Antibody Fv mutants against a bacterial helix-turn-helix protein

The target is a bacterial DNA-binding helix-turn-helix protein: MSNNEYLDFDDYFNDETKVSKEDKAIIELETLLIGKMIEIREKKGLTQRELAELTGMKQPAIARLEKLQTIPHLTTLIKFLTPLGYKLSIVPIEN

The starting Fv, with heavy chain (HC) and light chain (LC) each numbered sequentially: VH: QITLKESGPTLVKPTQTLTLTCTFSGFSLSRYYVFISWIRQPPGKALEWLALINSSGTKINNPSLKSRLTVTKDTSKNQVVLTMTNMDPVDTATYYCARLPPRFPYALWGQGTLVTVSS VL: DIQMTQSPSSLSTSVGDRVTITCRASQGIERLLAWYQQKPGKAPKLLIYEASKLLSGVASRFSGSGSGTDFTFTISSLQPEDVATYFCQQLWSDPETFGQGTKLEIK

Structure prediction before any mutation:
Amino acid sequence: MSNNEYLDFDDYFNDETKVSKEDKAIIELETLLIGKMIEIREKKGLTQRELAELTGMKQPAIARLEKLQTIPHLTTLIKFLTPLGYKLSIVPIEN
Amino acid sequence: QITLKESGPTLVKPTQTLTLTCTFSGFSLSRYYVFISWIRQPPGKALEWLALINSSGTKINNPSLKSRLTVTKDTSKNQVVLTMTNMDPVDTATYYCARLPPRFPYALWGQGTLVTVSS
Amino acid sequence: DIQMTQSPSSLSTSVGDRVTITCRASQGIERLLAWYQQKPGKAPKLLIYEASKLLSGVASRFSGSGSGTDFTFTISSLQPEDVATYFCQQLWSDPETFGQGTKLEIK
Repeated sequence: MSNNEYLDFDDYFNDETKVSKEDKAIIELETLLIGKMIEIREKKGLTQRELAELTGMKQPAIARLEKLQTIPHLTTLIKFLTPLGYKLSIVPIEN
Repeated sequence: QITLKESGPTLVKPTQTLTLTCTFSGFSLSRYYVFISWIRQPPGKALEWLALINSSGTKINNPSLKSRLTVTKDTSKNQVVLTMTNMDPVDTATYYCARLPPRFPYALWGQGTLVTVSS
Repeated sequence: DIQMTQSPSSLSTSVGDRVTITCRASQGIERLLAWYQQKPGKAPKLLIYEASKLLSGVASRFSGSGSGTDFTFTISSLQPEDVATYFCQQLWSDPETFGQGTKLEIK
């Protein structure tokens, strides 16, 4: 019916007049990273509340992070990952 | 071109279990970290968030309805399913599924389906 | 749960008038607040996110402001197509909660 009422996120996201290439790359990286962090928490069998207790983070902050509703700072990523036995690293591109 | 559509019964008797399906068109549940919520609206009243499920299967339910709700996904069918037990006339509402994208609230909604609970 | 209280519940005014709707959260939600427009029989339409950011494709007469607990939605010059119910939503804490809505009509 209405063209604007059916615009999904992907159409908006790929419109360079609305979202810069740099912002797009950042959002894509954050989405991938948060997805991995969720997988790690779930594989460990931890709820968001249990992770909050382990990390000292508030459970609502973990929920917002996992719903991609806030932008993570490096300190937030480290707080989340360290109690799970993970760290951030830089690896070379293989080719 | 991407749409959500709710399907299921429009009339349910009290105590029965409601099952609603949200079907995606033009988009895969596995393409990005996709979050789908079920949200309902009783006639003339405020919207009420029911539950959320992401592409990895993580679920969050509204605590006020927690024991009555089950949300599942079927990635191969591009569907999310809401099951709600022990329906009551106060559960009469239009039921929506909606996508929660990164950094945005619900910009993409299904058209909604009215579910009436009566004898 | 965070309760969202809107004011007024209904408003009747004239084309061209400035419209102001307020939303108050029962606890701080920083700027994680959205505004929606809903016409009868239709799904909600997102207008504003993060309290003040206009979604692409939404008319510039719509605006939002506020932070913390007190938020304002404004239509700078009411148009006939703006007849709808408007409501806010917080995404700060689960469960996500919505305001009761403000029904906007033209005299």

All structures here are models, and all effects on binding are predicted from them, not measured.

The first mutant is HC Y33G, which removes a CDR-H1 ring that rests against target Thr31. Predicted binding is improved, and this becomes the parent. Gly33 hardly reaches the target, but neighboring HC Tyr32 now meets target Lys36 and hydrogen bonds to Glu39, while a few contacts elsewhere lapse. Losing the ring probably lets the loop settle differently against this helix.

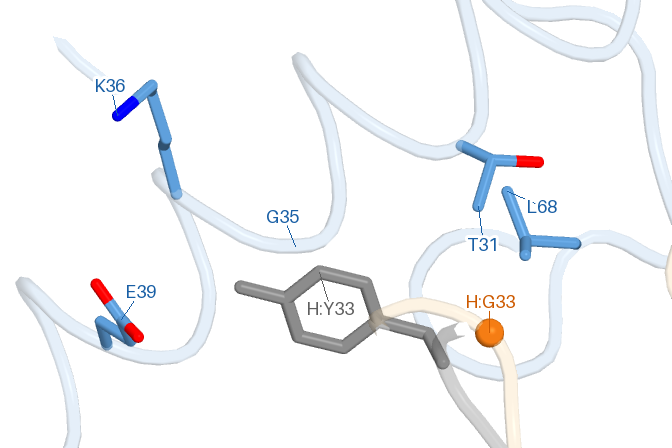
HC Y33G, with the old residue in gray, the new one in orange, and target Thr31, Gly35, Lys36, Glu39 and Leu68 in blue. The close-ups each come from a single predicted structure, whose polar contacts are dashed; the text follows the consensus of the predictions, so the two can differ.

Next is HC G26K/P101V. Gly26 in CDR-H1 grazes target Asp10, while Pro101 in CDR-H3 lies against target Phe9 and makes a backbone hydrogen bond to Gln69. The pair is expected to enhance affinity, and both mutations carry forward. Val101 keeps the bond and moves to target Phe13, which HC Phe104 also reaches. Lys26 only brushes target Asp8 and Asp10, though its charge may suit them. Neither mutation can be credited alone.

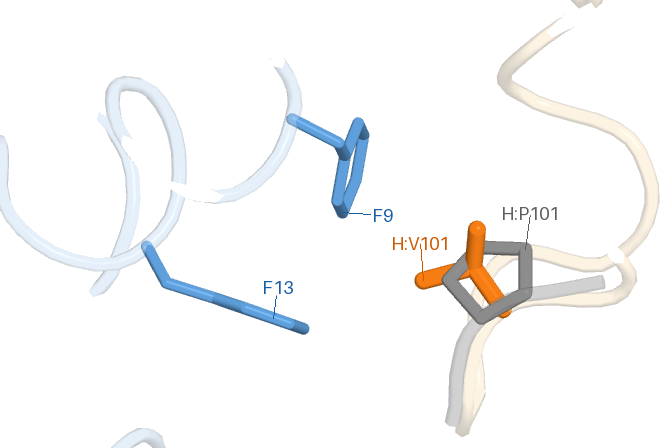
HC P101V beside target Phe9 and Phe13.

In HC Y32S/A107L, the tyrosine being replaced spans target Thr31, Leu32, Gly35, Lys36 and Glu39, whereas Ala107 in CDR-H3 has no stable contact. Predicted affinity is lower, so the parent stays. Leu107 finds target Tyr12, but Ser32 only skims Thr31 and Gly35. The lost coverage of the helix seems to outweigh the gain.

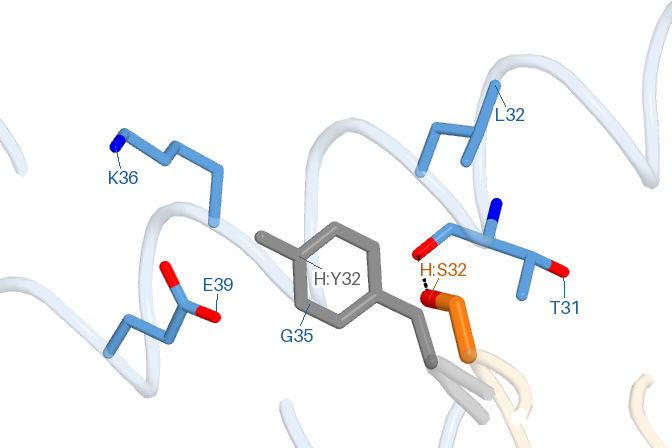
HC Y32S with target Thr31, Leu32, Gly35, Lys36 and Glu39.

HC P102N replaces a CDR-H3 proline that sits against target Leu68. By the model, this mutant is far less likely to bind, and it is dropped. Asn102 keeps that contact and adds hydrogen bonds to target Thr31 and Gln69, but HC Leu100 and Val101 both lose their hold on Gln69. Proline's rigidity probably sets a loop shape that matters more than the added bonds.

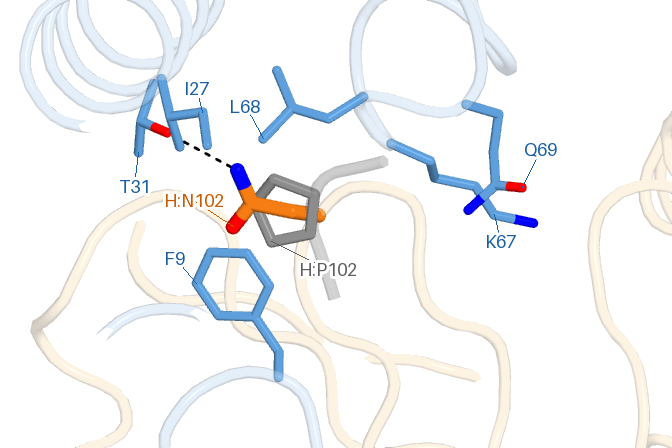
HC P102N among target Phe9, Ile27, Thr31, Lys67, Leu68 and Gln69.

HC R99K/LC L91H alters CDR-H3 and CDR-L3. HC Arg99 forms a salt bridge with target Asp10, and LC Leu91 has only marginal contact with target Arg64. Predicted binding is reduced, and neither mutation is kept. Lys99 retains the charge but loses the bridge, perhaps for lack of arginine's reach. His91 remains peripheral, though LC Leu32 slips off target Gln69, so either mutation could contribute.

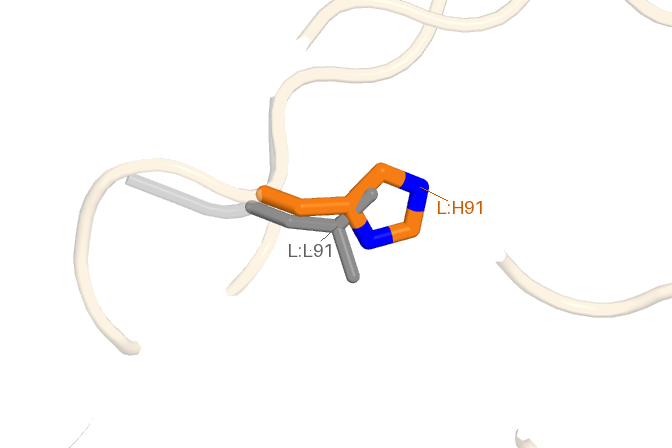
LC L91H, with no target residue close enough to be drawn.

HC K26N/Y32T changes the lysine near target Asp8 and Asp10 and the tyrosine lying along the helix from Thr31 to Glu39. The combination is expected to reduce affinity and is set aside. Asn26 makes no lasting contact, and Thr32 reaches only target Thr31. A short side chain at HC 32 again looks costly, although the lost charge may also matter.

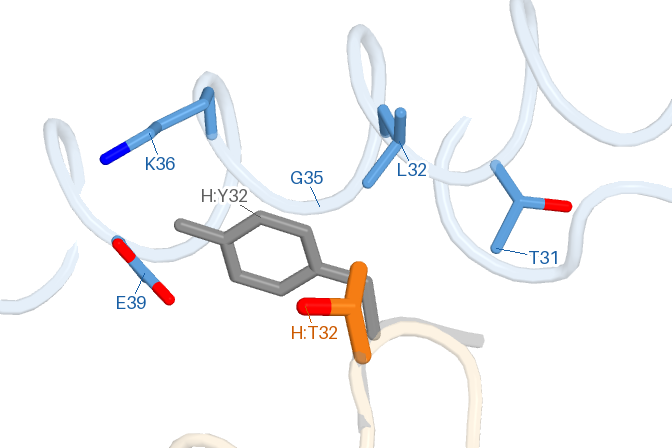
HC Y32T facing target Thr31, Leu32, Gly35, Lys36 and Glu39.

In HC R31L/N54D, Arg31 of CDR-H1 starts out just touching target Asp10, as Asn54 of CDR-H2 does target Ile38. Predicted binding is essentially unchanged, and the parent is retained. Leu31 has no steady partner and Asp54 stays at the edge of target Ile38, suggesting that neither position bears much load in this parent.

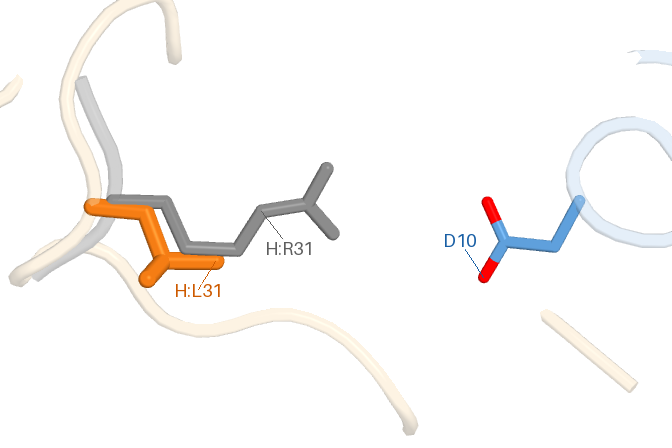
HC R31L near target Asp10.

HC L100W/V101W places adjacent tryptophans in CDR-H3. Leu100 contacts target Lys67 and Gln69, while Val101 contacts target Phe13 and bonds to Gln69 through its backbone. Predicted affinity is much lower, and the parent stands. Trp100 keeps the same partners. Trp101 meets target Phe9 and hydrogen bonds to Asp10, but gives up the Gln69 bond. So much bulk may distort the loop.

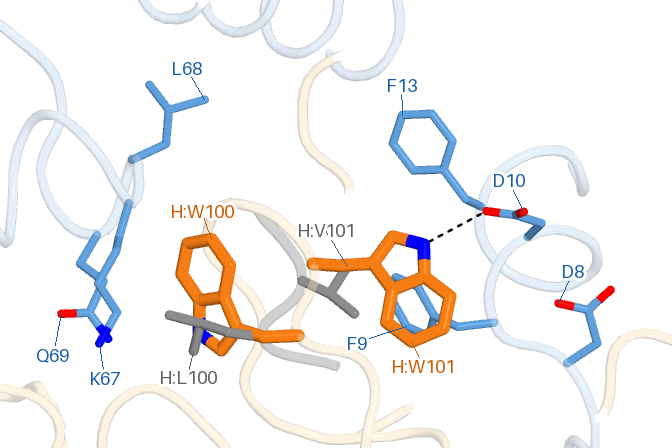
HC L100W/V101W with target Asp8, Phe9, Asp10, Phe13, Lys67, Leu68 and Gln69.

LC L32N/E96Y follows. Leu32 in CDR-L1 nestles against target Arg64, Gln69 and Thr70, and Glu96 in CDR-L3 forms a salt bridge with target Lys67. Predicted binding is sharply reduced, and the mutant is discarded. The model cannot place it reliably, so its contacts cannot be read. Removing both a nonpolar contact and a charge pair is a plausible cause.

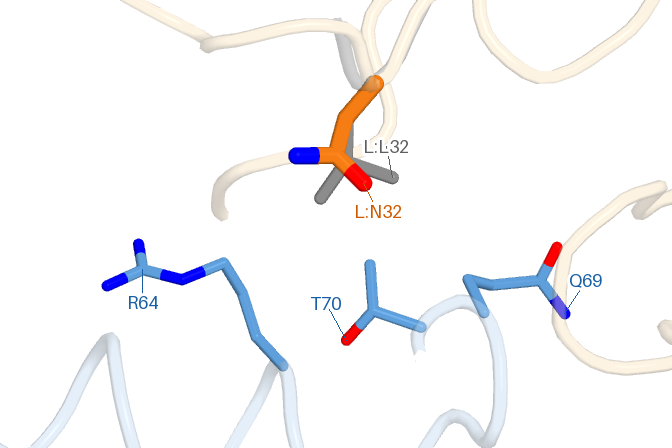
LC L32N, laid onto the parent's pose, with target Arg64, Gln69 and Thr70.

HC Y32P changes only the tyrosine that covers the target helix and hydrogen bonds to Glu39. The model makes this mutant less likely to bind, and it is not kept. Pro32 makes only glancing contact with target Thr31, Leu32 and Gly35. This supports a need for side-chain reach here, though proline may also constrain the backbone.

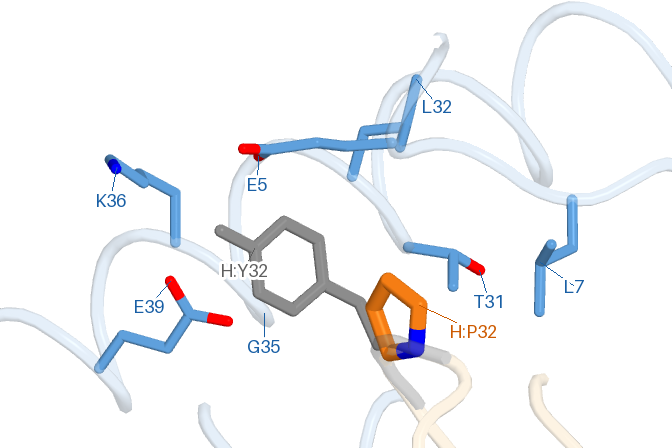
HC Y32P with target residues including Thr31, Leu32, Gly35, Lys36 and Glu39.

HC L108H replaces a leucine at the end of CDR-H3 that has no consistent target contact. Predicted affinity is about the same, and the parent remains. His108 does not engage the target either, which likely explains the tolerance.

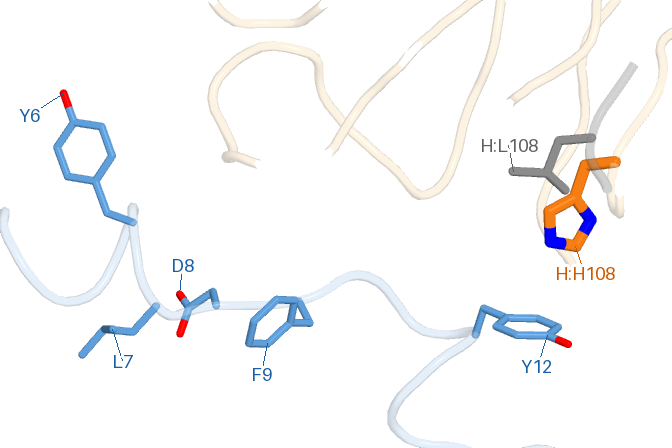
HC L108H with target Tyr6, Leu7, Asp8, Phe9 and Tyr12.

HC V101M lengthens the residue that touches target Phe13 and bonds to Gln69. The mutation is expected to leave affinity much as it is, so valine stays. Met101 preserves the backbone bond and shifts to target Phe9, while HC Phe104 loses Phe13. Either target ring appears to be an acceptable partner for a nonpolar side chain here.

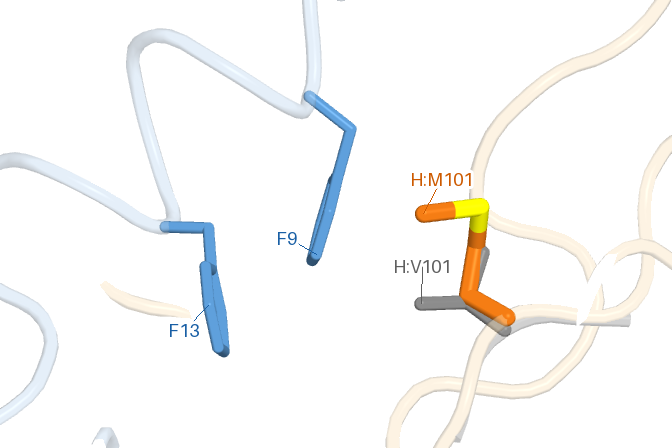
HC V101M beside target Phe9 and Phe13.

HC P102L/F104V alters the proline against target Leu68 and the CDR-H3 phenylalanine set among target Tyr12, Phe13 and Ile27. Predicted affinity is far lower, and both mutations are dropped. No dependable binding geometry emerges. The loop may lose both its stiffness and the ring that fills a hydrophobic patch, but these effects cannot be separated.

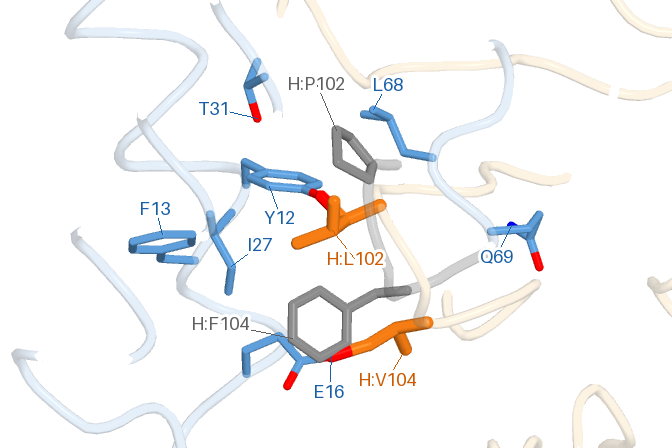
HC P102L/F104V with target residues including Tyr12, Phe13, Ile27 and Leu68.

HC K26Y/V101T replaces the lysine bordering target Asp8 and Asp10 and the valine on target Phe13. Predicted binding is greatly reduced, leaving the parent in place. Tyr26 finds no stable contact, and Thr101 moves to target Phe9 while keeping the Gln69 bond. HC Tyr32 also loses target Lys36, and LC Leu32 loses Arg64. Since methionine makes the same move to Phe9 harmlessly, the cost may lie in threonine's polarity or in the missing charge at HC 26.

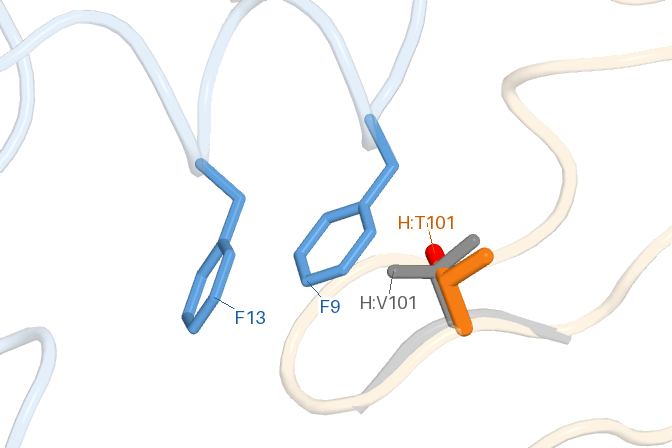
HC V101T beside target Phe9 and Phe13.

HC K26G/F104L restores glycine near target Asp8 and Asp10 and replaces the ring that contacts target Tyr12, Phe13 and Ile27. By the model, the mutant is much less likely to bind, and it is not carried forward. The Fv shifts on the target: Leu104 meets target Phe13 and Thr17, Gly26 bonds to the Phe9 backbone, and the HC amino terminus pairs with target Tyr6. Leucine may anchor the loop less well than phenylalanine, though its effect is not isolated.

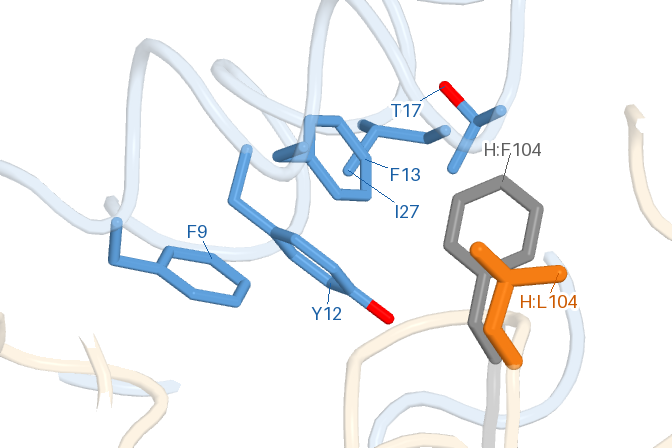
HC F104L among target Phe9, Tyr12, Phe13, Thr17 and Ile27.

HC Y32L/P105S changes the tyrosine stretching from target Thr31 to Glu39 and a CDR-H3 proline that only grazes target Gln69. Predicted affinity is higher, and the mutant becomes the parent. HC Leu32 gives up the Glu39 bond but still reaches target Gly35 and Lys36, and Ser105 adds a backbone hydrogen bond to target Gln69. Unlike serine, threonine or proline, leucine may preserve enough helix contact at HC 32, while replacing Pro105 frees a backbone amide. Their separate shares are unknown.

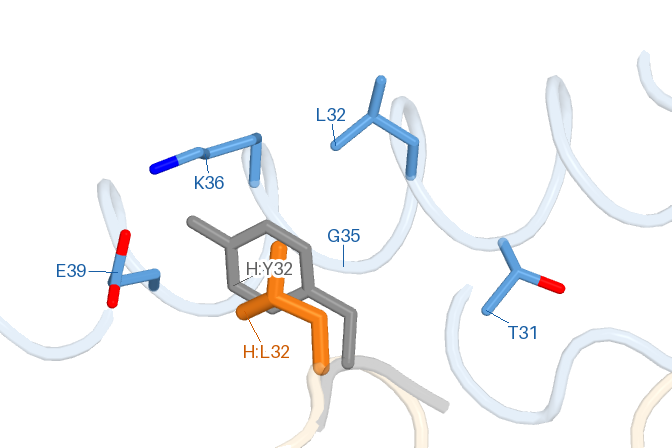
HC Y32L with target Thr31, Leu32, Gly35, Lys36 and Glu39.

The best design of the series is HC G26K/Y32L/Y33G/P101V/P105S, with predicted binding greatly improved over the start and a confidently modelled interface: VH: QITLKESGPTLVKPTQTLTLTCTFSKFSLSRLGVFISWIRQPPGKALEWLALINSSGTKINNPSLKSRLTVTKDTSKNQVVLTMTNMDPVDTATYYCARLVPRFSYALWGQGTLVTVSS VL: DIQMTQSPSSLSTSVGDRVTITCRASQGIERLLAWYQQKPGKAPKLLIYEASKLLSGVASRFSGSGSGTDFTFTISSLQPEDVATYFCQQLWSDPETFGQGTKLEIK

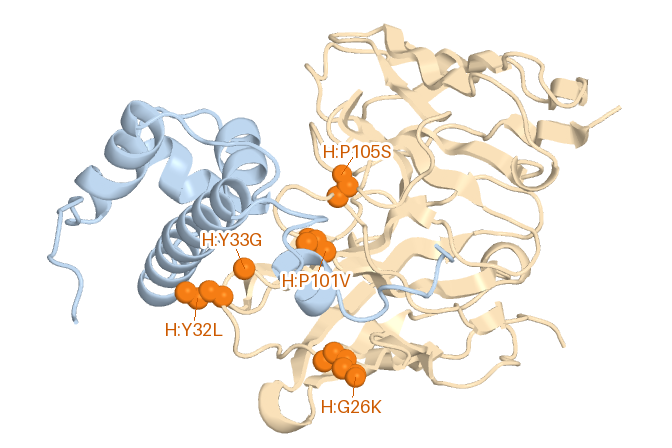
The final complex, with the target in pale blue, the Fv in pale orange and side chains that differ from the start as orange spheres.

The predictions favor a CDR-H3 that holds the target loop at Leu68 and Gln69 through backbone hydrogen bonds from HC 101, 103 and 105, with HC Arg103 also bridging to target Glu30. They favor proline at HC 102, a moderately sized nonpolar residue such as valine or methionine at HC 101, and phenylalanine at HC 104, which ends up against target Phe9 and Ile27. Contact with target Phe13 appears dispensable.

In CDR-H1, the modelled preference is for glycine over tyrosine at HC 33, beside a leucine or tyrosine at HC 32 that reaches target Gly35 and Lys36. HC Lys26 and Arg99 seem to suit the acidic target residues Asp8 and Asp10. LC Leu32 and Trp92 supply nonpolar contact at target Arg64, and LC Asp94 and Glu96 pair with target Lys67. Support for these charged and LC positions, as for HC Phe104, comes only from paired mutations or modelled contacts.

The predictions argue against short polar residues or proline at HC 32, paired tryptophans at HC 100 and 101, and removing the LC leucine and glutamate together. They also disfavor replacing HC Pro102, even when the substitute makes new hydrogen bonds.